The target is an Elp3/MiaA/NifB-like radical SAM core domain-containing protein from Bacteria, and the binder is a minibinder of 65 residues.

Target sequence: MLAREGWQLCRQHFGPEIYFSYPTQTQAVSVTGSHCELNCAHCSGYYLKGMKPLQALKEGAVKAGSLLISGGCTKEGRVPVADYIDQIQKLKHNRRYNIHVGLVDDADIEKIAAVADKVSFDFIGDSSTIREVLGLDRTVEEYAACYKRLKESCQVVPHICIGLHGGEIRGEYQAIKLLQELGATAVTFIVFTPTKGTPLANCKPPSLQEVIAVLVAARKAFTAIPLQLGCMRPGGRYRQELDLWAVRSGINGIVNPVPAAVRMAGQLGLNSKRREECCVL

Starting binder sequence: MKFIKFDFSDKDLTDDEFDDLFDEIMDQIQYYIYNAEDKEEKKYYFEVLEQYMELFDEYLEKKEQ

The predicted pose of the binder on its target:
């Protein structure tokens, strides 16, 4: 089976550790509050609801050991973190920063690199997905170029959303190929989650078989770098099965895992390690 | 505000009813995490999240019997 091949590759190239992250020590912060100019078909600003607005953070009020900093996109696909860099820097102290960006230019990258410990970057490998889901007149080549420039100045972890095109597999394999060619040192996978109030609310997530095939292909392309399953993935029975298969497929870490997956890791001889910050950090 | 525990262990849920309940409970917990005033309150609601993930797992195991 495909999962067994991923498992075997992981055992050949990694120690017995698997990482389970429960980000109790990370505060998600949006520099734009709930505002997003892009109105992506999969999101429509929904995920900003789970982030504290930067403007609502008072001096001395932030107690978390790390921040996940992002925001809504401009019409050009830019997350305007650099416009708020002075405010962000004042909050840093001894905290670690994961800054989740969109398509940014060199001036932005310079500012971000000065404060970020890690940068998260959504990598999209299909032009129709960029246009139809994100509403952007941008290209896969521009995503690759942006990732390359970020990598030159920052420790960047690319993110691939499996099924981003309304539950369909479109650019995920191309994203893996390009990131391998560009020398990625870690990859985080998330899974399209149909979200109420968005144009894609009535789509189905990709089948578990399609997701596992992508994860195994990633394991084969990235034999010796860590692969993680991130926080955004469907709930219910889907999540229960996905997390079990991720362990079986040789994934190195899972955020907010279902308990059955933690038990299975132990039954398979893995040594579970708990983390309390964002998995990228 | 304190999260009120839902006891669904005795319910005979359809697959769709289970998925809907999962999503409803997760949405409520996310609301409390987002509105947590400090680190200790946020940690409490993550512990609630872990407890519910365990209850869902136990429910599914019993249903297999």
């Amino acid at each position: 089976m495909l999962a067994r091949e991923g498992w075997q590759l992981c055992r050949q190239h990694f120690g017995p550790e698997i990482y389970f992250s429960y980000p109790t020590q990370t505060q998600a912060v949006s520099v734009t509050g709930s505002h997003c100019e892009l109105n992506c078909a999969h999101c429509s600003g929904y995920y900003l609801k789970g982030m504290k607005p930067l403007q609502a953070l008072k001096e001395g009020a932030v107690k978390a050991g790390s921040l996940l900093i992002s925001g809504g996109c401009t019409k050009e696909g830019r997350v305007p973190v650099a416009d708020y860099i002075d405010q962000i820097q004042k909050l840093k102290h001894n905290r670690r920063y994961n800054i989740h960006v969109g398509l940014v230019d060199d001036a932005d990258i310079e500012k971000i690199a000065a404060v970020a410990d890690k940068v998260s970057f959504d990598f999209i490998g299909d032009s129709s997905t960029i246009r139809e889901v994100l509403g952007l007149d941008r290209t896969v080549e521009e995503y690759a170029a942006c990732y390359k420039r970020l990598k030159e100045s920052c420790q960047v972890v690319p993110h691939i959303c499996i099924g981003l095109h309304g539950g369909e597999i479109r650019g995920e394999y191309q994203a893996i190929k390009l990131l391998q060619e560009l020398g990625a040192t870690a990859v985080t996978f998330i899974v399209f989650t149909p979200t109420k109030g968005t144009p894609l609310a009535n789509c189905k997530p990709p089948s578990l078989q399609e997701v596992i095939a992508v994860l195994v292909a990633a394991r084969k392309a990235f034999t010796a770098i860590p692969l993680q399953l991130g926080c955004m993935r469907p709930g219910g029975r889907y999540r229960q099965e996905l997390d079990l298969w991720a362990v079986r497929s040789g994934i190195n870490g899972i955020v907010n895992p279902v308990p059955a997956a933690v038990r299975m890791a132990g039954q398979l001889g893995l040594n579970s390690k708990r983390r309390e910050e964002c998995c990228v950090l | 505000m304190k999260f009120i525990k839902f006891d669904f262990s005795d319910k005979d849920l359809t697959d769709d009813e289970f998925d809907d309940l999962f999503d409803e409970i997760m949405d409520q917990i996310q609301y409390y995490i987002y509105n947590a005033e400090d680190k200790e309150e946020k940690k409490y609601y993550f512990e609630v999240l872990e407890q519910y993930m365990e209850l869902f797992d136990e429910y599914l195991e019993k249903k297999e019997q």

Every structure and every binding outcome described here was computed, the outcomes being judged from the predicted interfaces, and nothing has been measured.

## Trial 1: L49M

This mutation exchanged one hydrophobic side chain for another, longer and more flexible, in the binder's second helix. Predicted affinity increased, and L49M entered the working design. The starting binder had given no credible bound arrangement, so there were no earlier contacts to compare. In the new model, M49 lay close to the target's loop residue N256 but made only slight contact with it. That one touch is too small to account for the gain, and the contacts offer no further explanation.

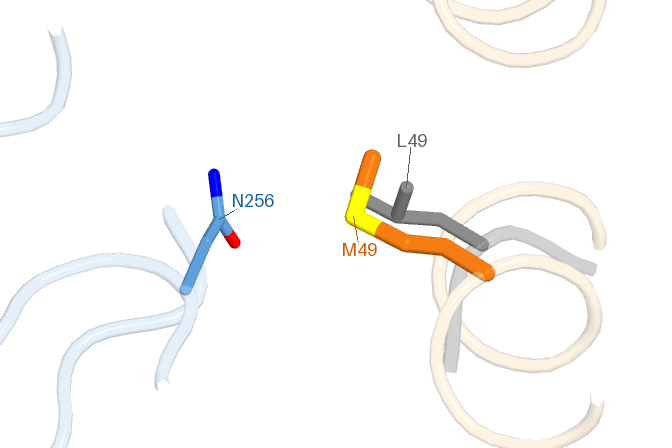
Close-up of L49M, with the old side chain in gray, the new one in orange and the target's N256 in blue. Throughout, dashed lines are the polar contacts of just the one model drawn; the description keeps to bonds found in a majority of the models.

## Trial 2: N35Q and F46Y

Two mutations were made together: N35Q near the end of the first helix, which lengthened a polar side chain, and F46Y in the second helix, which added a hydroxyl to an aromatic ring. The pair was predicted to be beneficial and became part of the working design. Position 35 touched the target's K52 only lightly, both before and after. Position 46 kept its ring against the target's P23 and T24. Elsewhere, the binder's K39 came to rest on the target's Q25. A tyrosine can keep the ring contact while offering a polar group to a partly polar surface, which may have helped, but the two mutations were not separated.

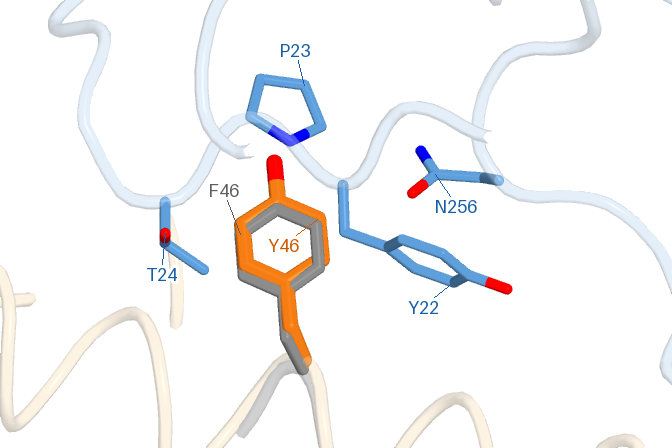
Close-up of F46Y, with the target's Y22, P23, T24 and N256.

## Trial 3: F18L and Y34E

Both mutations fell in the first helix. F18L replaced an aromatic ring with a smaller aliphatic side chain, and Y34E replaced another ring with an acid. Predicted binding was weaker, so the working design kept F18 and Y34. F18 had packed against the target's G236 and R237, whereas L18 held no lasting contact. Y34 had covered G50, M51 and K52, and E34 kept only G50. The binder's F22 also lost R239, and its L60 lost Q240. There were gains too: D23 hydrogen-bonded to the backbone of G236, E50 hydrogen-bonded to Y22, and F56 packed on G236. The loss of two aromatic surfaces probably outweighed these, though the trial cannot say which mutation mattered more.

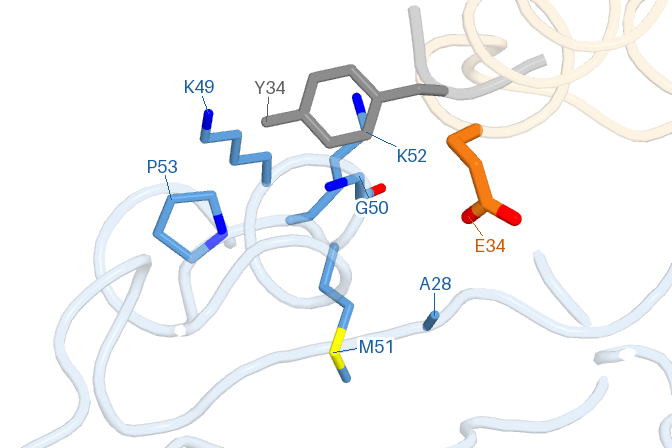
Close-up of Y34E, with the target's A28, K49, G50, M51, K52 and P53.

## Trial 4: E37A and F56V

E37A removed an acidic side chain from the loop between the helices, and F56V cut an aromatic ring down to a small branched side chain in the second helix. The pair was predicted to be strongly deleterious and was dropped. Before the change, E37 had only brushed the target's K63, and F56 had only brushed Q240. Afterward, the model no longer settled on a believable bound arrangement. Such slight contacts do not explain so large a fall, and with two mutations at once the cause stayed open.

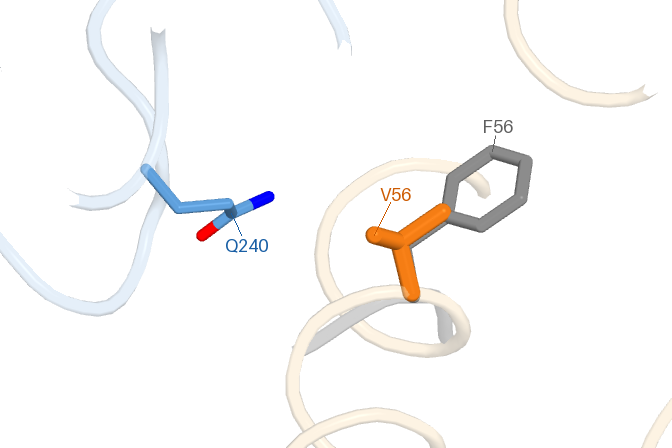
Close-up of F56V, with the target's Q240.

## Trial 5: A36G and E50P

A36G put the most flexible residue into the loop, and E50P put a proline into the second helix. Predicted affinity decreased sharply, and the working design stayed as it was. A36 had made only a light contact with the target's K52. E50 had done more, resting on Y22 and forming a salt bridge with R274. With both mutations in place, no convincing bound model remained. Proline tends to break helices, so E50P may have disturbed the binder's own fold as well as removing a charge, but A36G was never tested separately.

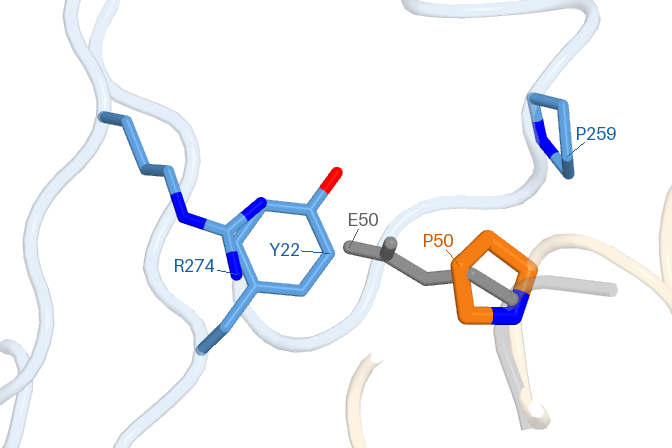
Close-up of E50P, with the target's Y22, P259 and R274.

## Trial 6: E37Q

This single mutation in the loop kept the size of the side chain but removed its negative charge. It was predicted to be neutral, and the working design retained E37. The glutamate had touched the target's K63 lightly. The glutamine made equally light contacts with K52, A61 and K63. At this stage E37 had no salt bridge to lose, which may be why its charge seemed to matter so little.

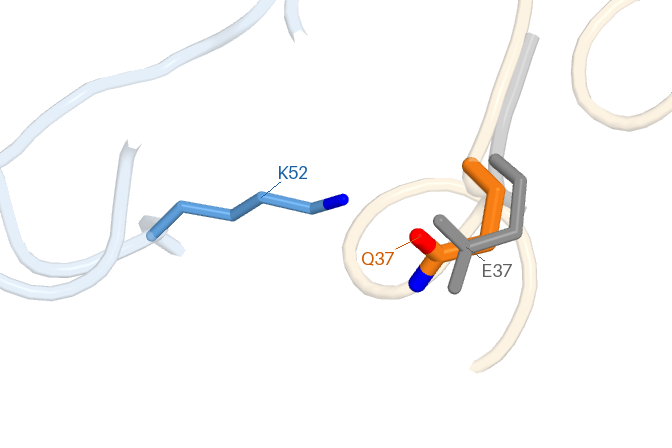
Close-up of E37Q, with the target's K52.

## Trial 7: E50L and F56H

Both mutations were in the second helix: E50L replaced an acid with a hydrophobic side chain, and F56H replaced a phenylalanine with a smaller, more polar ring. The double mutant was expected to be a much weaker binder and was set aside. E50 had packed on the target's Y22 and paired with R274, while F56 had touched Q240 only slightly. None of this survived, because the new model showed no dependable pose. Losing the charge opposite R274 could have contributed, but F56H changed at the same time and neither effect can be isolated here.

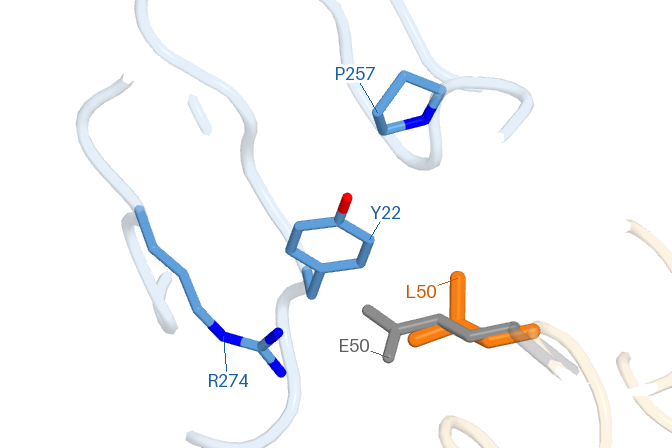
Close-up of E50L, with the target's Y22, P257 and R274.

## Trial 8: D19S

In the first helix, D19S replaced an acid with a small, uncharged polar residue. This one mutation was predicted to be strongly deleterious, and D19 was kept. The aspartate had formed a salt bridge with the target's R237 and also hydrogen-bonded to that residue's backbone. With serine there, the model lost its credible bound arrangement altogether. Serine carries no charge to pair with an arginine, which is the likeliest reason for the fall.

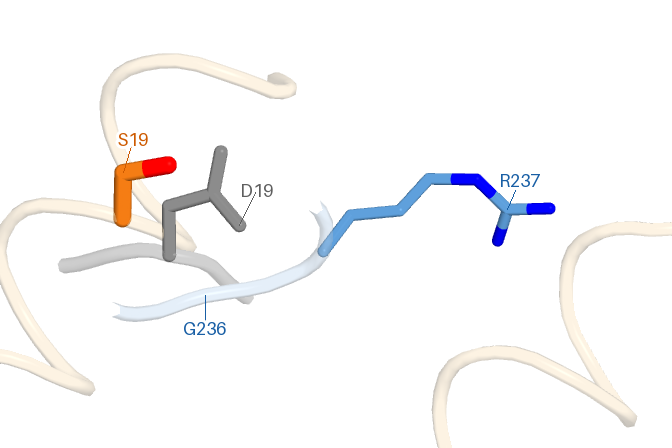
Close-up of D19S, with the target's G236 and R237.

## Trial 9: Y34N

This mutation returned to position 34 in the first helix, replacing the large tyrosine with a small, neutral polar side chain. Predicted binding was stronger, and N34 joined the working design. Y34 had packed on the target's G50, M51 and K52, and N34 kept only G50. In exchange, the binder's E37 now formed a salt bridge with K52. The smaller side chain may have left that lysine freer to meet the loop's acid, so that a charge pair replaced some of the lost packing.

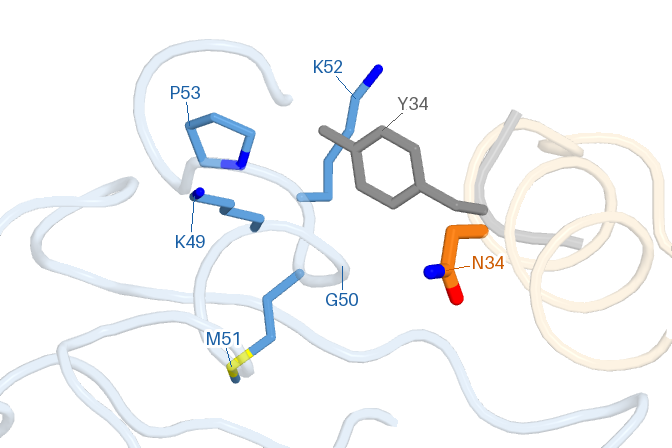
Close-up of Y34N, with the target's K49, G50, M51, K52 and P53.

## Trial 10: F18Y and L60R

F18Y added a hydroxyl to a ring in the first helix, and L60R put a long, positively charged side chain in place of a hydrophobic one in the second. Together they were predicted to be beneficial, and both entered the working design. F18 had packed on the target's G236 and R237. Y18 packed on R237 and Q240 and hydrogen-bonded to Q240. L60 had rested on R237 and Q240, while R60 packed on R237 and E241, hydrogen-bonded to Q240 and formed a salt bridge with E241. The binder's D19 also packed on R237, and its M53 packed on R239. The new polar and charged partners plausibly account for the gain, though not for how it divides between the two mutations.

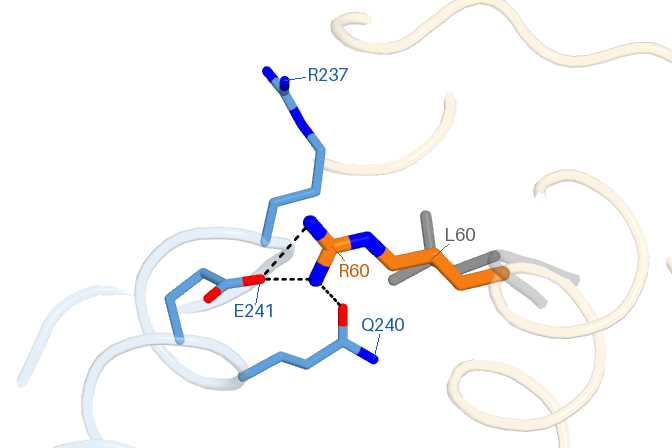
Close-up of L60R, with the target's R237, Q240 and E241.

## Trial 11: E50I

At position 50 in the second helix, the acid was replaced by a branched hydrophobic residue, this time with no other mutation. It was predicted to be neutral, and the working design kept E50. The salt bridge from E50 to the target's R274 disappeared, but the neighboring E47 formed one with the same arginine. I50 packed on Y22, and so did Y46, which gave up N256. M53 lost R239, and E61 lost its salt bridge with R263. The acid at E47 probably made up for the missing charge, leaving gains and losses roughly balanced.

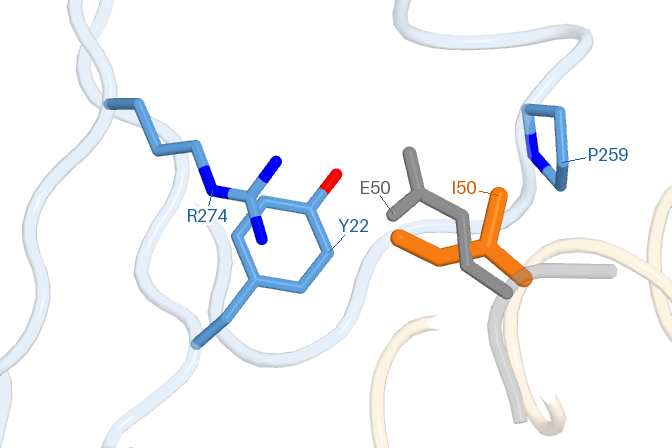
Close-up of E50I, with the target's Y22, P259 and R274.

## Trial 12: Y46I

Y46I removed both the ring and the hydroxyl from position 46 in the second helix. Predicted affinity decreased greatly, and Y46 stayed. The tyrosine had packed on the target's P23, T24 and N256. The isoleucine kept T24 and gained Y22 but lost P23 and N256, and the binder's E61 lost its salt bridge with R263. An aliphatic side chain cannot offer a flat aromatic face to this patch, which may explain part of the drop.

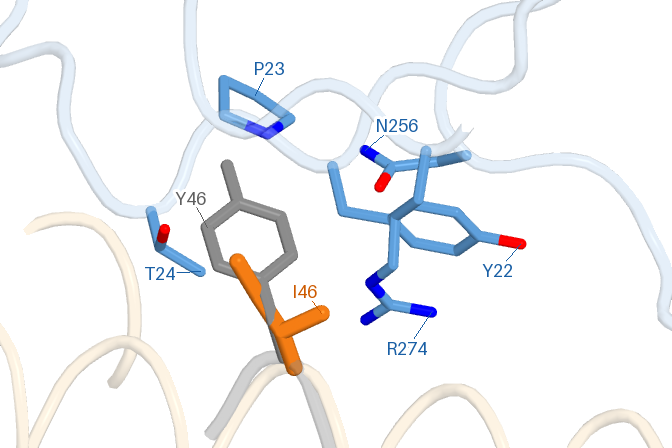
Close-up of Y46I, with the target's Y22, P23, T24, N256 and R274.

## Trial 13: D15K and K42F

D15K reversed a charge in the first helix, and K42F exchanged a charged side chain for an aromatic one in the second. The pair was expected to be a far weaker binder, and neither mutation was kept. D15 had packed on the target's R237 and formed a salt bridge with it, while K42 had packed on T24. The new model held no trustworthy pose. A lysine facing R237 would set like charges against each other, so D15K is the more obvious suspect, but K42F was not tested apart from it.

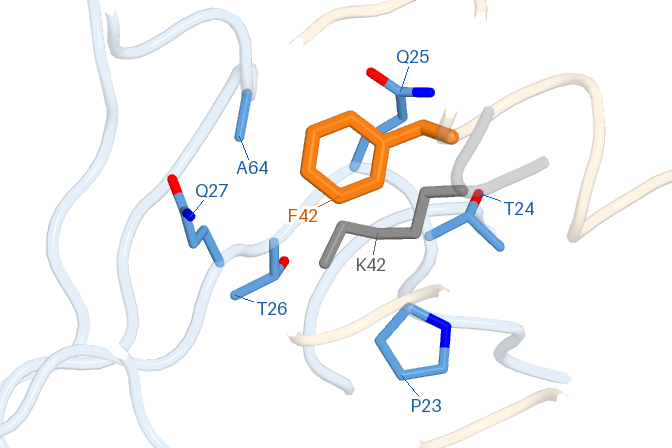
Close-up of K42F, with the target's P23, T24, Q25, T26, Q27 and A64.

## Trial 14: Y46W

Position 46 was tested again, now with a larger aromatic side chain. Y46W was predicted to be strongly deleterious, and the tyrosine was retained. The listed contacts would not have suggested this: W46 packed on the target's P23, T24 and N256, just as Y46 had, and the binder's N34 even gained a hydrogen bond to the backbone of G50. The extra bulk may have been poorly tolerated, but the contacts themselves do not show why.

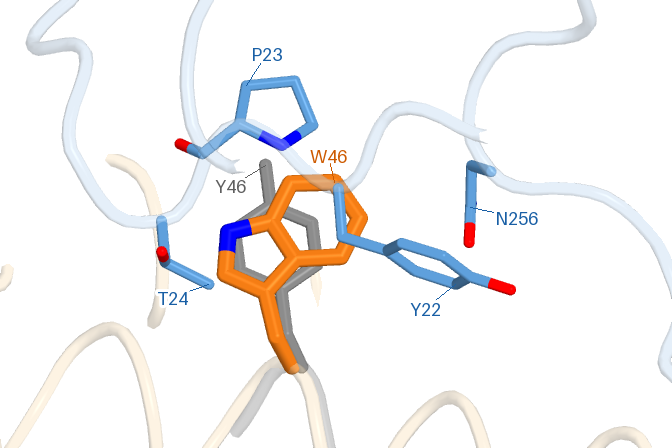
Close-up of Y46W, with the target's Y22, P23, T24 and N256.

## Trial 15: F22W and D57E

F22W enlarged an aromatic side chain in the first helix, and D57E lengthened an acid in the second without changing its charge. Predicted binding was stronger, and both mutations were adopted. F22 had packed on the target's G235, G236 and R239; W22 kept all three and added Q240. D57 had hydrogen-bonded to Q240 and to the backbone of A260, and had paired with R263. E57 gave up Q240, kept the other two interactions and also packed on P259 and A260. Elsewhere, M53 lost R239 and E61 lost R263. The broader packing by both new side chains may have outweighed those losses, but their shares cannot be separated.

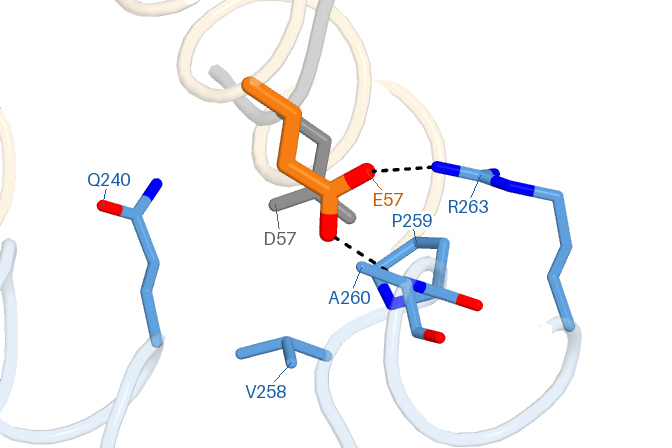
Close-up of D57E, with the target's Q240, V258, P259, A260 and R263.

## Trial 16: F56I

This mutation replaced the phenylalanine at position 56 in the second helix with a branched aliphatic residue, on its own. Predicted affinity decreased, and F56 was kept. The ring had touched the target's Q240 only lightly, and I56 held no steady contact. The larger change was nearby: the binder's R60 lost its hydrogen bond to Q240 and its salt bridge with E241, and came close to the like-charged R237. D16 gained a salt bridge with R237. The loss of R60's favorable partners probably cost more than D16 returned.

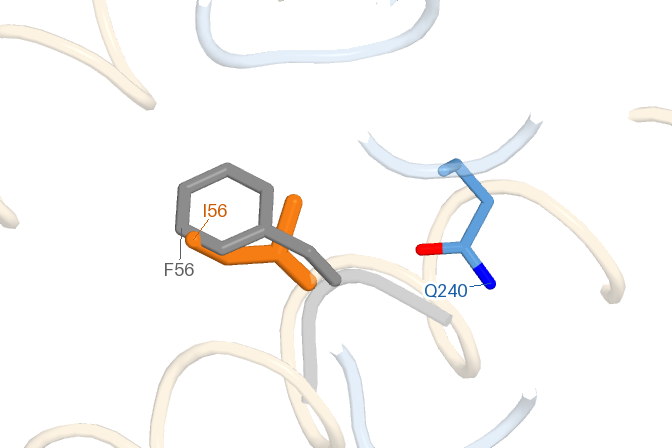
Close-up of F56I, with the target's Q240.

## The final design

The best design overall was the working design as it stood after F22W and D57E. It was predicted to be a far stronger binder than the starting sequence, and its modelled interface was confident.

Final binder sequence: MKFIKFDFSDKDLTDDEYDDLWDEIMDQIQYYINQAEDKEEKKYYYEVMEQYMELFEEYREKKEQ

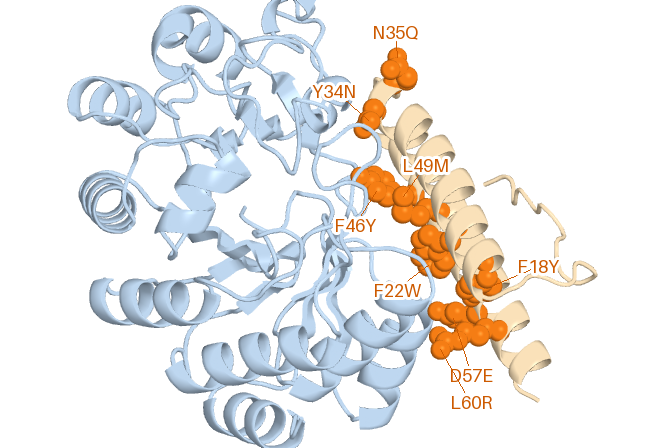
The whole final complex, with the target in pale blue, the binder in pale orange and the side chains that differ from the start shown as orange spheres.

## What this target wants from a binder

The predictions favor a binder whose first helix brings acids to the target's R237. D19 has the clearest support, since losing it alone was strongly deleterious. D15 makes a similar salt bridge, but its charge reversal was tested only alongside K42F. Around the same arginine, aromatic side chains at positions 18 and 22 appear to suit the surface formed by G235, G236, R239 and Q240. Tyrosine at 18 and tryptophan at 22 both arrived in favorable pairs, so their separate worth is unproven. An arginine at position 60 can reach Q240 and E241, with the same reservation.

In the second helix, position 46 calls for tyrosine against P23, T24 and N256: isoleucine and tryptophan each failed there alone. Position 56 favors phenylalanine despite its slight contact, since isoleucine alone was worse. An acid at 57 suits R263 and the backbone of A260. An acid near R274 also looks useful, but it need not sit at position 50, because E47 could take over when E50 became isoleucine. Near G50 and K52, a small polar residue at position 34 worked better than tyrosine and left E37 to pair with the lysine.

The predictions advise against removing or reversing the acids that face R237, and against changing the size or character of Y46. Proline at position 50 is also best avoided, although it was tested only together with a loop mutation. Contacts alone are an incomplete guide here, as Y46W showed by keeping its neighbors and still falling far behind.